A binder for this site has to cover a long stretch of hydrophobic side chains while accommodating the charged ones among them, many of which are glutamates. Burying nonpolar surface is generally favorable, but burying a charge without a partner is costly. The target is an effector-associated domain-containing protein from Anaerolineae, and the sequence shown may be a single domain of it. All structures and binding effects described here are computed, and none has been measured.

Target sequence: MSQPAYHIRAIRKLLTAAFETDEGLRQFCTDFPELRPVTERFSSGMGKDQMIQRLIEYCESKVLTMRLLELVEEDNPAAYAKFETEIFGKTPAKPSLPSVNPNVVGDENEFLQKLITEKTRYLQTLQLQAAKFGISVPVHIAIEIEDLEKEIANLKQQLAEKR

Starting binder: SEEEIRRIIHEILKIIDFIIFLIRMAIKRQKQIGLSEEEIREALEDISEQMDRLDEALRALAEALAQ

Predicted structure:
Amino acid sequence: MSQPAYHIRAIRKLLTAAFETDEGLRQFCTDFPELRPVTERFSSGMGKDQMIQRLIEYCESKVLTMRLLELVEEDNPAAYAKFETEIFGKTPAKPSLPSVNPNVVGDENEFLQKLITEKTRYLQTLQLQAAKFGISVPVHIAIEIEDLEKEIANLKQQLAEKR
Amino acid sequence: SEEEIRRIIHEILKIIDFIIFLIRMAIKRQKQIGLSEEEIREALEDISEQMDRLDEALRALAEALAQ
């Protein structure tokens, strides 16, 4: 029996803190095509807390919760940082202090890129295996995988140019 | 049962979504500030844990479909 990957209660706290007004929350949802359909479920009399609950439920149902967190982090990095540890039980990839500052950093960056590339291809392989079992992968997830491969390739090119 | 199969499929999709998030976050942090050896190890462990969960969920799906 494993712990949940993230805690919905903490996400609710994040959304409450990140959006001061229901108008701001509605605008946020309208701005992003993946979230825009939830606005059809907001009434003019609906309070911010109800709108947040509808947004969370929508994202959980459509497998958009991680995308939501990415968008909130980009929109309000300070609020996201405040709740990140509570959401995940730890801080993912928290930056270390400069005390780890040897020439090893360059080699480990290349190692990280190779390993992320391998993990991304493994994820694509698992996605294809899931399709063999009849799993329908939402289009936004398939697109995100393709975009991730592109970002990795671009980063590899940038690293090669700096050497 | 159909309900159990649907639940497992939904769980699989959530695991995939989280794996993508972990990878993108690691790449973003590397581009912004760089990652130390310990941060790289932690990121890889987080991703690997979720890939193990994905493997387990895929096996559970296969068992559910066989029944």

The binder has 67 residues in two helices. At the start, helix 1 makes most of the contacts: its F18 and F21 rest against target M66 and F88, and its K14 pairs with target E60. Each design edits the incumbent, the best binder so far, and is compared with it. Edits always name binder residues.

What happens with Q30K+E39D, one edit in each helix?

Result: The ranking is about the same, and the incumbent stays. Position 30 has no steady contact as glutamine or lysine. The shorter D39 gives up E39's packing on target K94 and P95 and its hydrogen bond to the S96 backbone, and the pose shifts. Those loop contacts appear dispensable here.

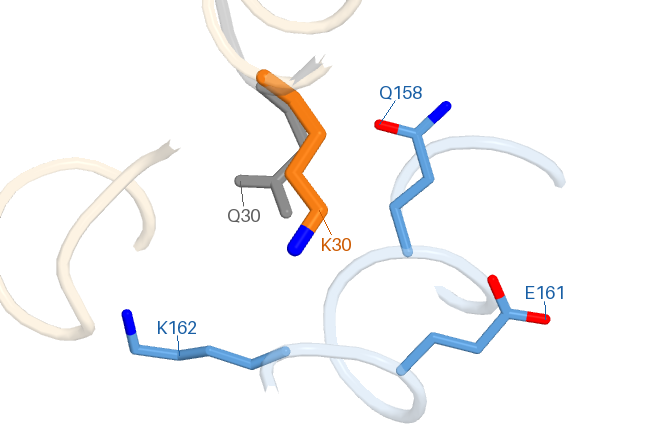
Q30K near target Q158, E161 and K162, with the old binder laid onto the new pose; the old side chain is gray, the new one orange and target residues blue. Only one of the repeated predictions is pictured each time, with dashes for its possible hydrogen bonds; the description keeps to bonds found in a majority of the models.

How does F21Y+E39L fare, adding a hydroxyl to one side chain and removing a charge from another?

Result: Computed binding goes down. Y21 keeps the phenylalanine's packing on target M66, E70 and F88 and adds a hydrogen bond to Y80, while L39 loses the loop contacts. The pose shifts, separating binder L13 from target V137 and binder I20 from target I145. An added hydrogen bond does not guarantee a better interface.

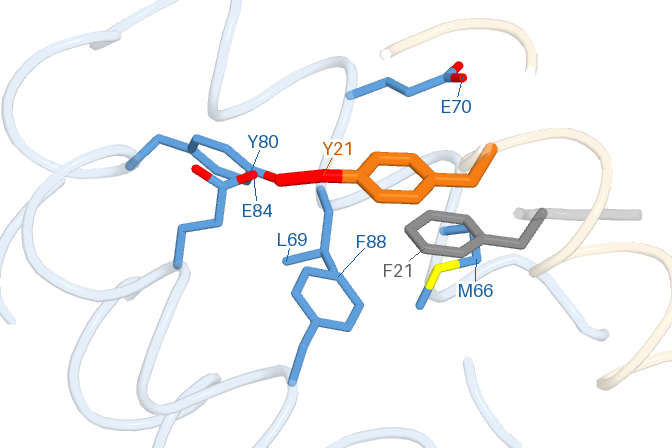
F21Y with target M66, E70, Y80 and F88.

What does I12K+Q30N+I47V do?

Result: It ranks far worse. None of these positions has a steady target contact before or after, so direct contacts do not explain the drop. The pose shifts, and binder K31 and E39 lose contacts, hinting at an indirect effect.

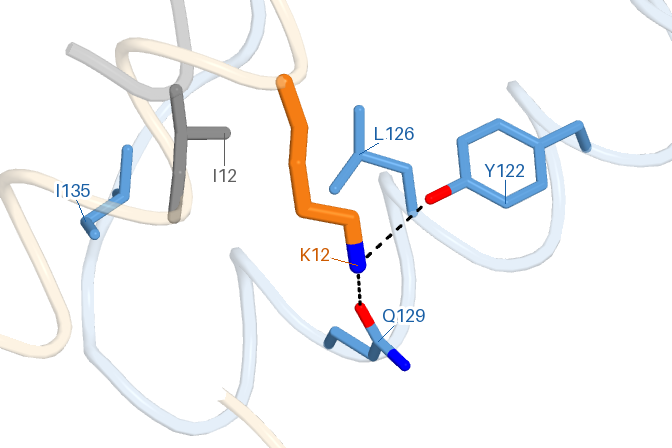
I12K beside target Y122, L126 and Q129.

What if two hydrophobic residues become polar, in I20T+M51Q?

Result: The design ranks better and becomes the incumbent. T20 still touches target E144 but no longer reaches I145, as the isoleucine did. In helix 2, Q51 forms a hydrogen bond to target K119, where methionine only packed. An amide is a natural partner for lysine, though neither edit is tested alone.

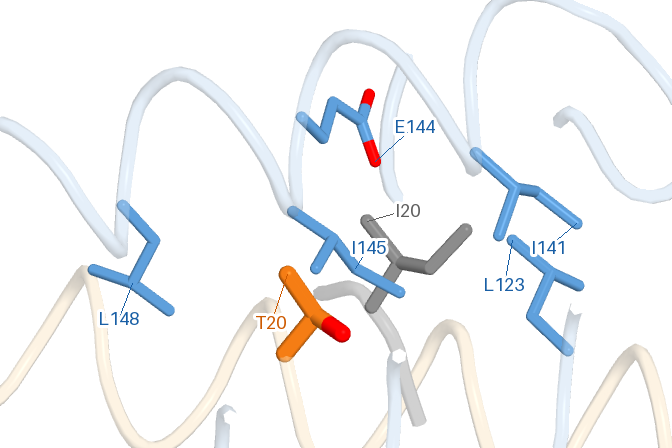
I20T among target I141, E144, I145 and L148.

With those edits carried forward, how does F18M+L58R compare?

Result: Predicted binding goes down. M18 retains the ring's partners, target A5, M66 and F88, and also reaches K119, but the binder adopts a different pose. In it, R58 has no steady contact, whereas L58 packed on target Y122. Either edit could be responsible.

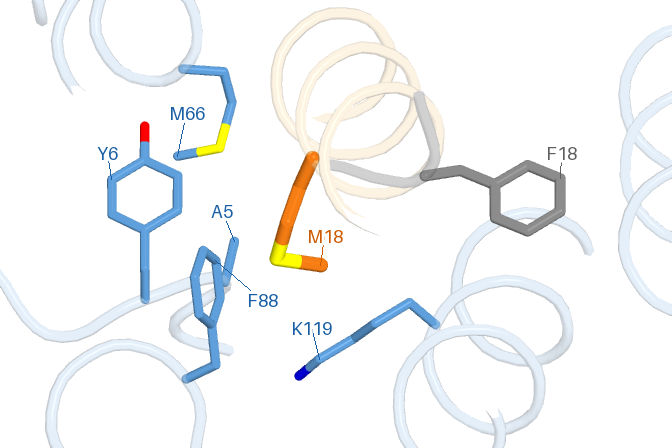
F18M with target A5, M66, F88 and K119, the old binder laid onto the new pose.

What about two tyrosines, F18Y+E37Y?

Result: This pair ranks worse. Y18 packs on the same target A5, M66 and F88, and position 37 in helix 2 has no steady contact either way. The contacts leave the loss unexplained, although a hydroxyl may be unwelcome in so nonpolar a patch.

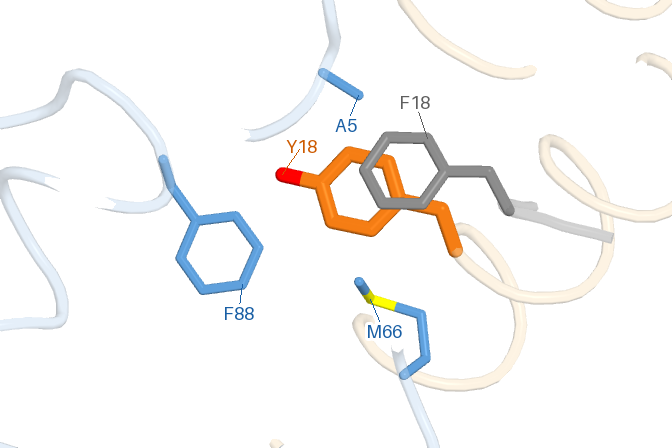
F18Y against target A5, M66 and F88.

How does the binder respond to I19R+R24E in helix 1?

Result: Computed binding goes down sharply, and no pose is predicted with confidence. In the incumbent, R24 forms salt bridges with target E70 and E144, and I19 packs on target K119. The edits would put an acid among acids and a base beside a base, so repulsion is a plausible cause.

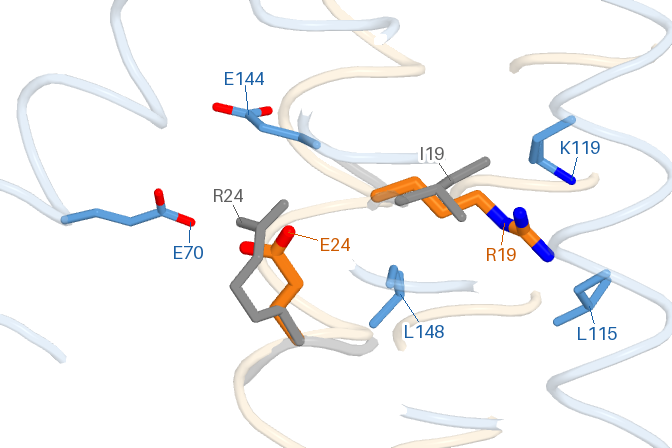
R24E and I19R near target E70, K119 and E144, the variant laid onto the earlier pose.

What comes of I19Y+K28N+E37Y?

Result: The design ranks far worse and has no reliable placement. A bulky ring replaces the isoleucine against target K119, and asparagine cannot keep K28's salt bridge to target E73. Position 37 had no steady contact to lose. Both replacements of I19 are large and polar, which may suit the spot poorly, but both come with the loss of a salt bridge.

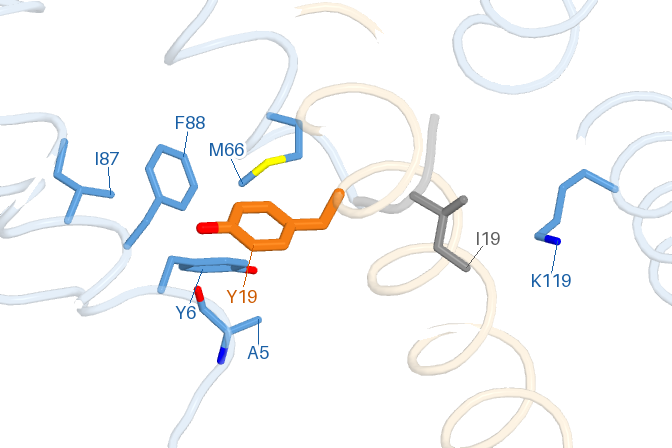
I19Y near target M66, F88 and K119, the variant laid onto the earlier pose.

What is the effect of R29F+Q30D, late in helix 1?

Result: Predicted binding goes down steeply, leaving the pose uncertain. R29 had a salt bridge to target E84, which phenylalanine cannot make, while Q30 only grazed target N103 and V105. Losing a positive charge and adding a negative one probably works against this acidic surface.

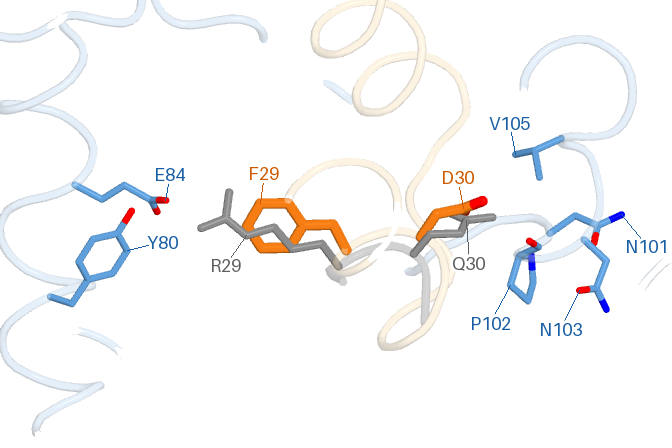
R29F and Q30D near target E84, N103 and V105, the variant laid onto the earlier pose.

Where does E2K+I27L+E42F rank?

Result: It ranks worse. K2 loses the packing that E2 had on target F133, and as the pose shifts, binder I5 leaves that ring too. L27 keeps target L112 but trades I152 for F111, and F42 firms up a faint contact with target A93. The gains seem not to offset the loosened start of helix 1.

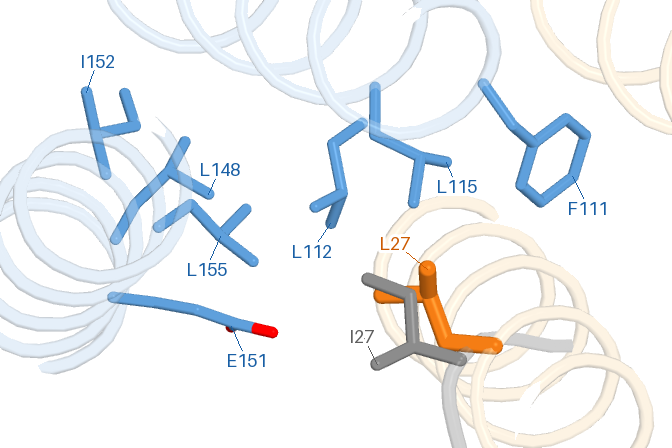
I27L among target F111, L112 and I152.

What happens when I12H+I23F puts rings in place of two isoleucines?

Result: The ranking is far worse, and the model cannot settle on a pose. In the incumbent, I12 packs on target L126, and I23 nestles among target L112, L115, I116 and L148. Phenylalanine may be too large for that hollow, and histidine is a more polar partner for a leucine.

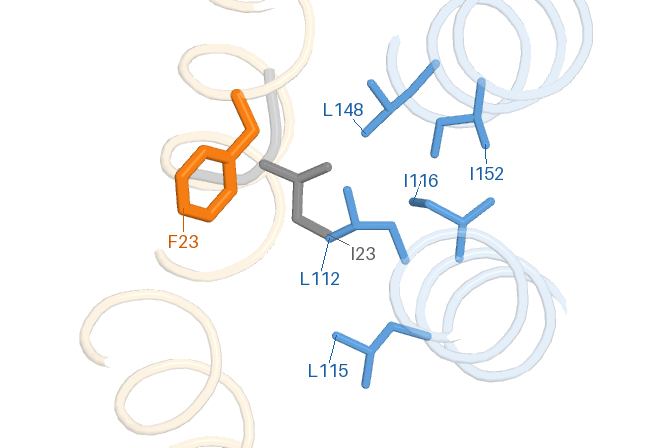
I23F among target L112, L115, I116 and L148, the variant laid onto the earlier pose.

How does I23V+M25R compare?

Result: Computed binding goes up, making this the incumbent. The smaller V23 lets go of target L115 but keeps L112, I116 and L148. M25 only brushed target E73 and Y80, whereas R25 forms a salt bridge with E84. That charge pair is a likely contributor, though the edits are not separated.

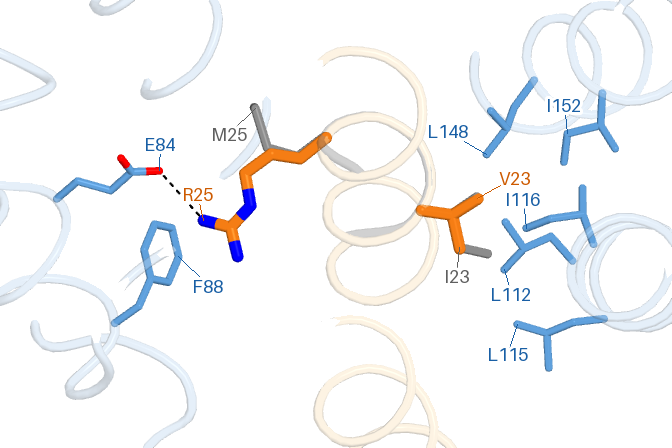
I23V and M25R with target E84, L112, I116 and L148.

On this new background, what does F18S+L35F+R53L do?

Result: It ranks worse. Serine makes only faint contact with target A5, Y6 and M66, and loses F88. F35, in the binder's loop, has no steady contact where leucine grazed target S99, and L53 trades a light touch on target A5 for packing on S2. Every design that replaces F18 has ranked worse, suggesting that the plain ring fits best, though each carried other edits.

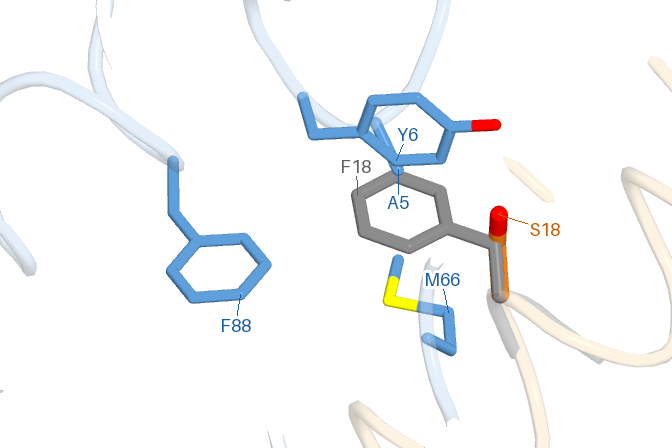
F18S with target A5, Y6, M66 and F88.

What if two side chains are shortened, in I9V+E39A?

Result: Predicted binding goes down. I9 packed on target L126, A130 and I135, but V9 merely skims Y122 and Q129. Position 39 touches the target loop only lightly before and after. The pose shifts, and binder E2, I5 and R6 all lose target F133, so I9 may help seat this end of the helix.

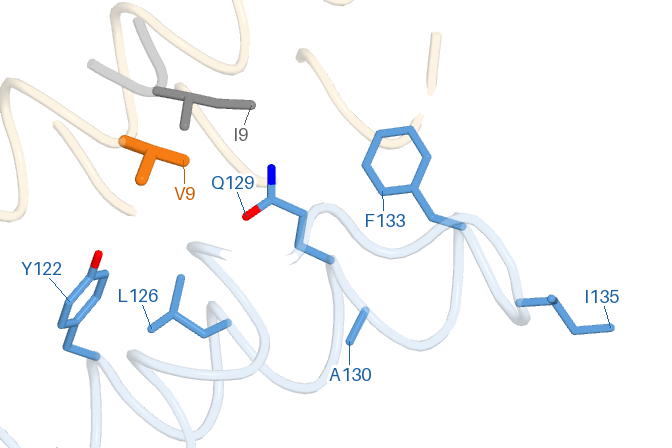
I9V near target L126, A130, F133 and I135.

How do two tryptophans fare, in D17W+V23W?

Result: This design ranks far worse. The binder takes a different pose, with W17 on target M66 and R67, away from the aspartate's V63 and I141. W23 leaves target L112, I116 and L148 for E118, K119 and Y122. As with phenylalanine, the hollow at position 23 appears too small for an aromatic ring.

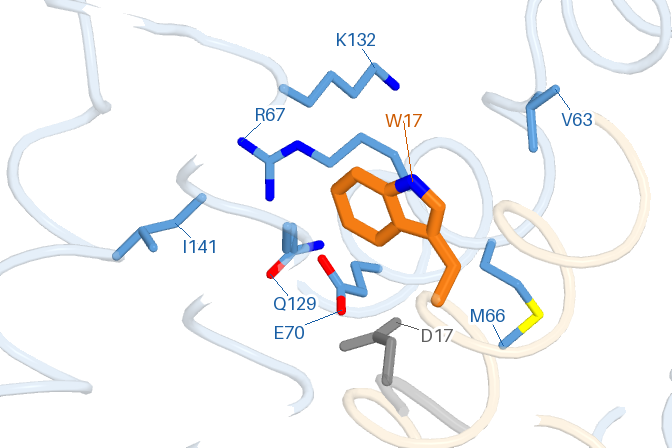
D17W with target V63, M66, R67 and I141.

What follows from E2R+K28I, at opposite ends of helix 1?

Result: Computed binding goes down. R2 keeps the packing on target F133 and adds a hydrogen bond to its backbone, but I28 loses the salt bridge to target E73. That loss may outweigh the gain. However, both designs with a basic residue at position 2 rank worse, so E2R is not cleared.

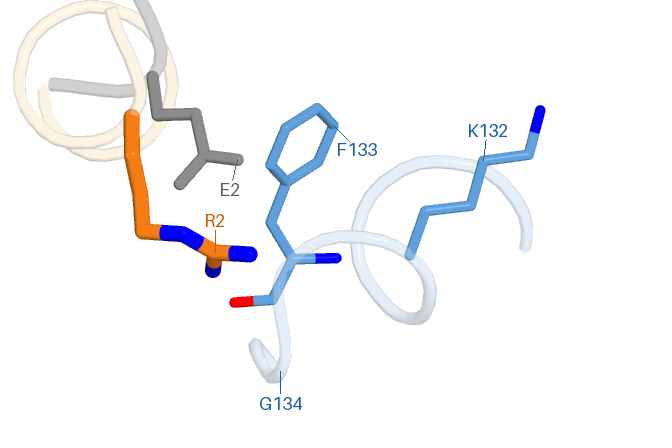
E2R beside target K132, F133 and G134.

What does D17A+T20I+L58R do, pairing an alanine with a reversal and an edit seen before?

Result: It ranks better and becomes the incumbent. D17 packed on target V63, M66 and I141 but sat close to the like charge of E144; A17 touches the patch lightly and removes that charge. The restored I20 packs on target I145 and L148, where threonine touched E144. R58 now keeps target Y122 and forms a salt bridge with E118, neither of which it managed in the different pose with F18M. Binder I12 and I16 also gain packing on target Y122 and L123, respectively. Relieved repulsion and added packing plausibly work together, but no edit is isolated.

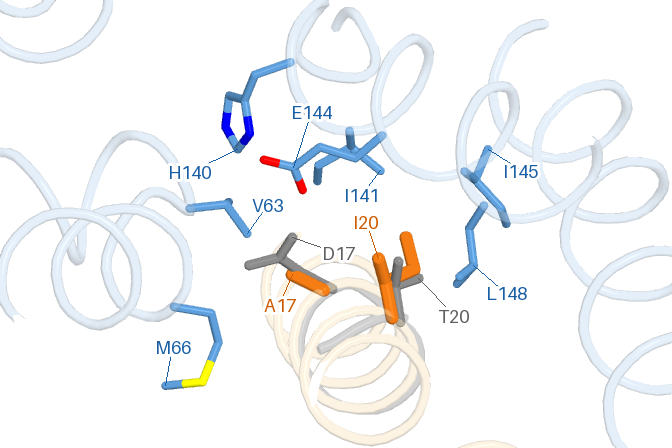
D17A and T20I with target V63, M66, E144, I145 and L148.

This design is the best overall and ranks far better than the start, with a confidently predicted interface. It carries D17A+I23V+M25R+M51Q+L58R, and position 20 is back to isoleucine.

Final binder: SEEEIRRIIHEILKIIAFIIFLVRRAIKRQKQIGLSEEEIREALEDISEQQDRLDEARRALAEALAQ

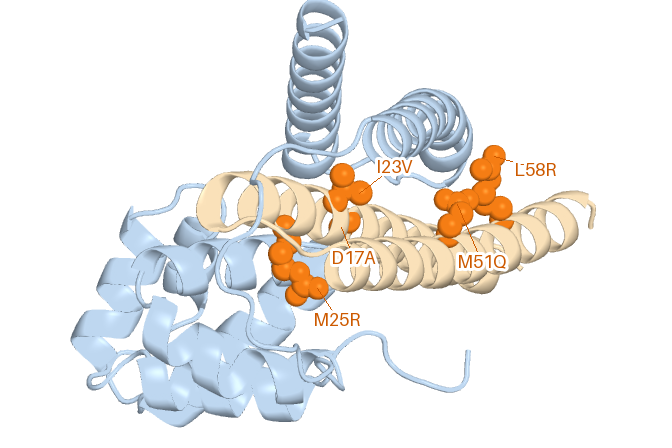
The final complex, with the target pale blue, the binder pale orange and side chains that differ from the start as orange spheres.

The predictions favor a binder whose first helix lays a well-fitted hydrophobic face along the target. Binder I9 and L13 cover the region around target L126, I135 and V137, while I12 and I16 meet target Y122. Phenylalanines at 18 and 21 suit target M66 and F88. Positions 20, 23 and 27 follow the surface formed by target L112, I116, I145, L148 and I152, with compact aliphatic side chains favored. A small, neutral residue at 17 avoids placing an acid near target E144.

Around that face, the predictions favor basic residues matched to target glutamates: K14 with E60, R24 with E70 and E144, R25 and R29 with E84, and R58 with E118. Helix 2 also supplies an amide at 51 for target K119. The computed rankings argue against aromatic rings at 23, large polar residues at 12 or 19, shortening I9, replacing F18, and removing the positive charge at 24, 28 or 29. Because the edits always come in groups, these preferences remain inferences from the overall pattern.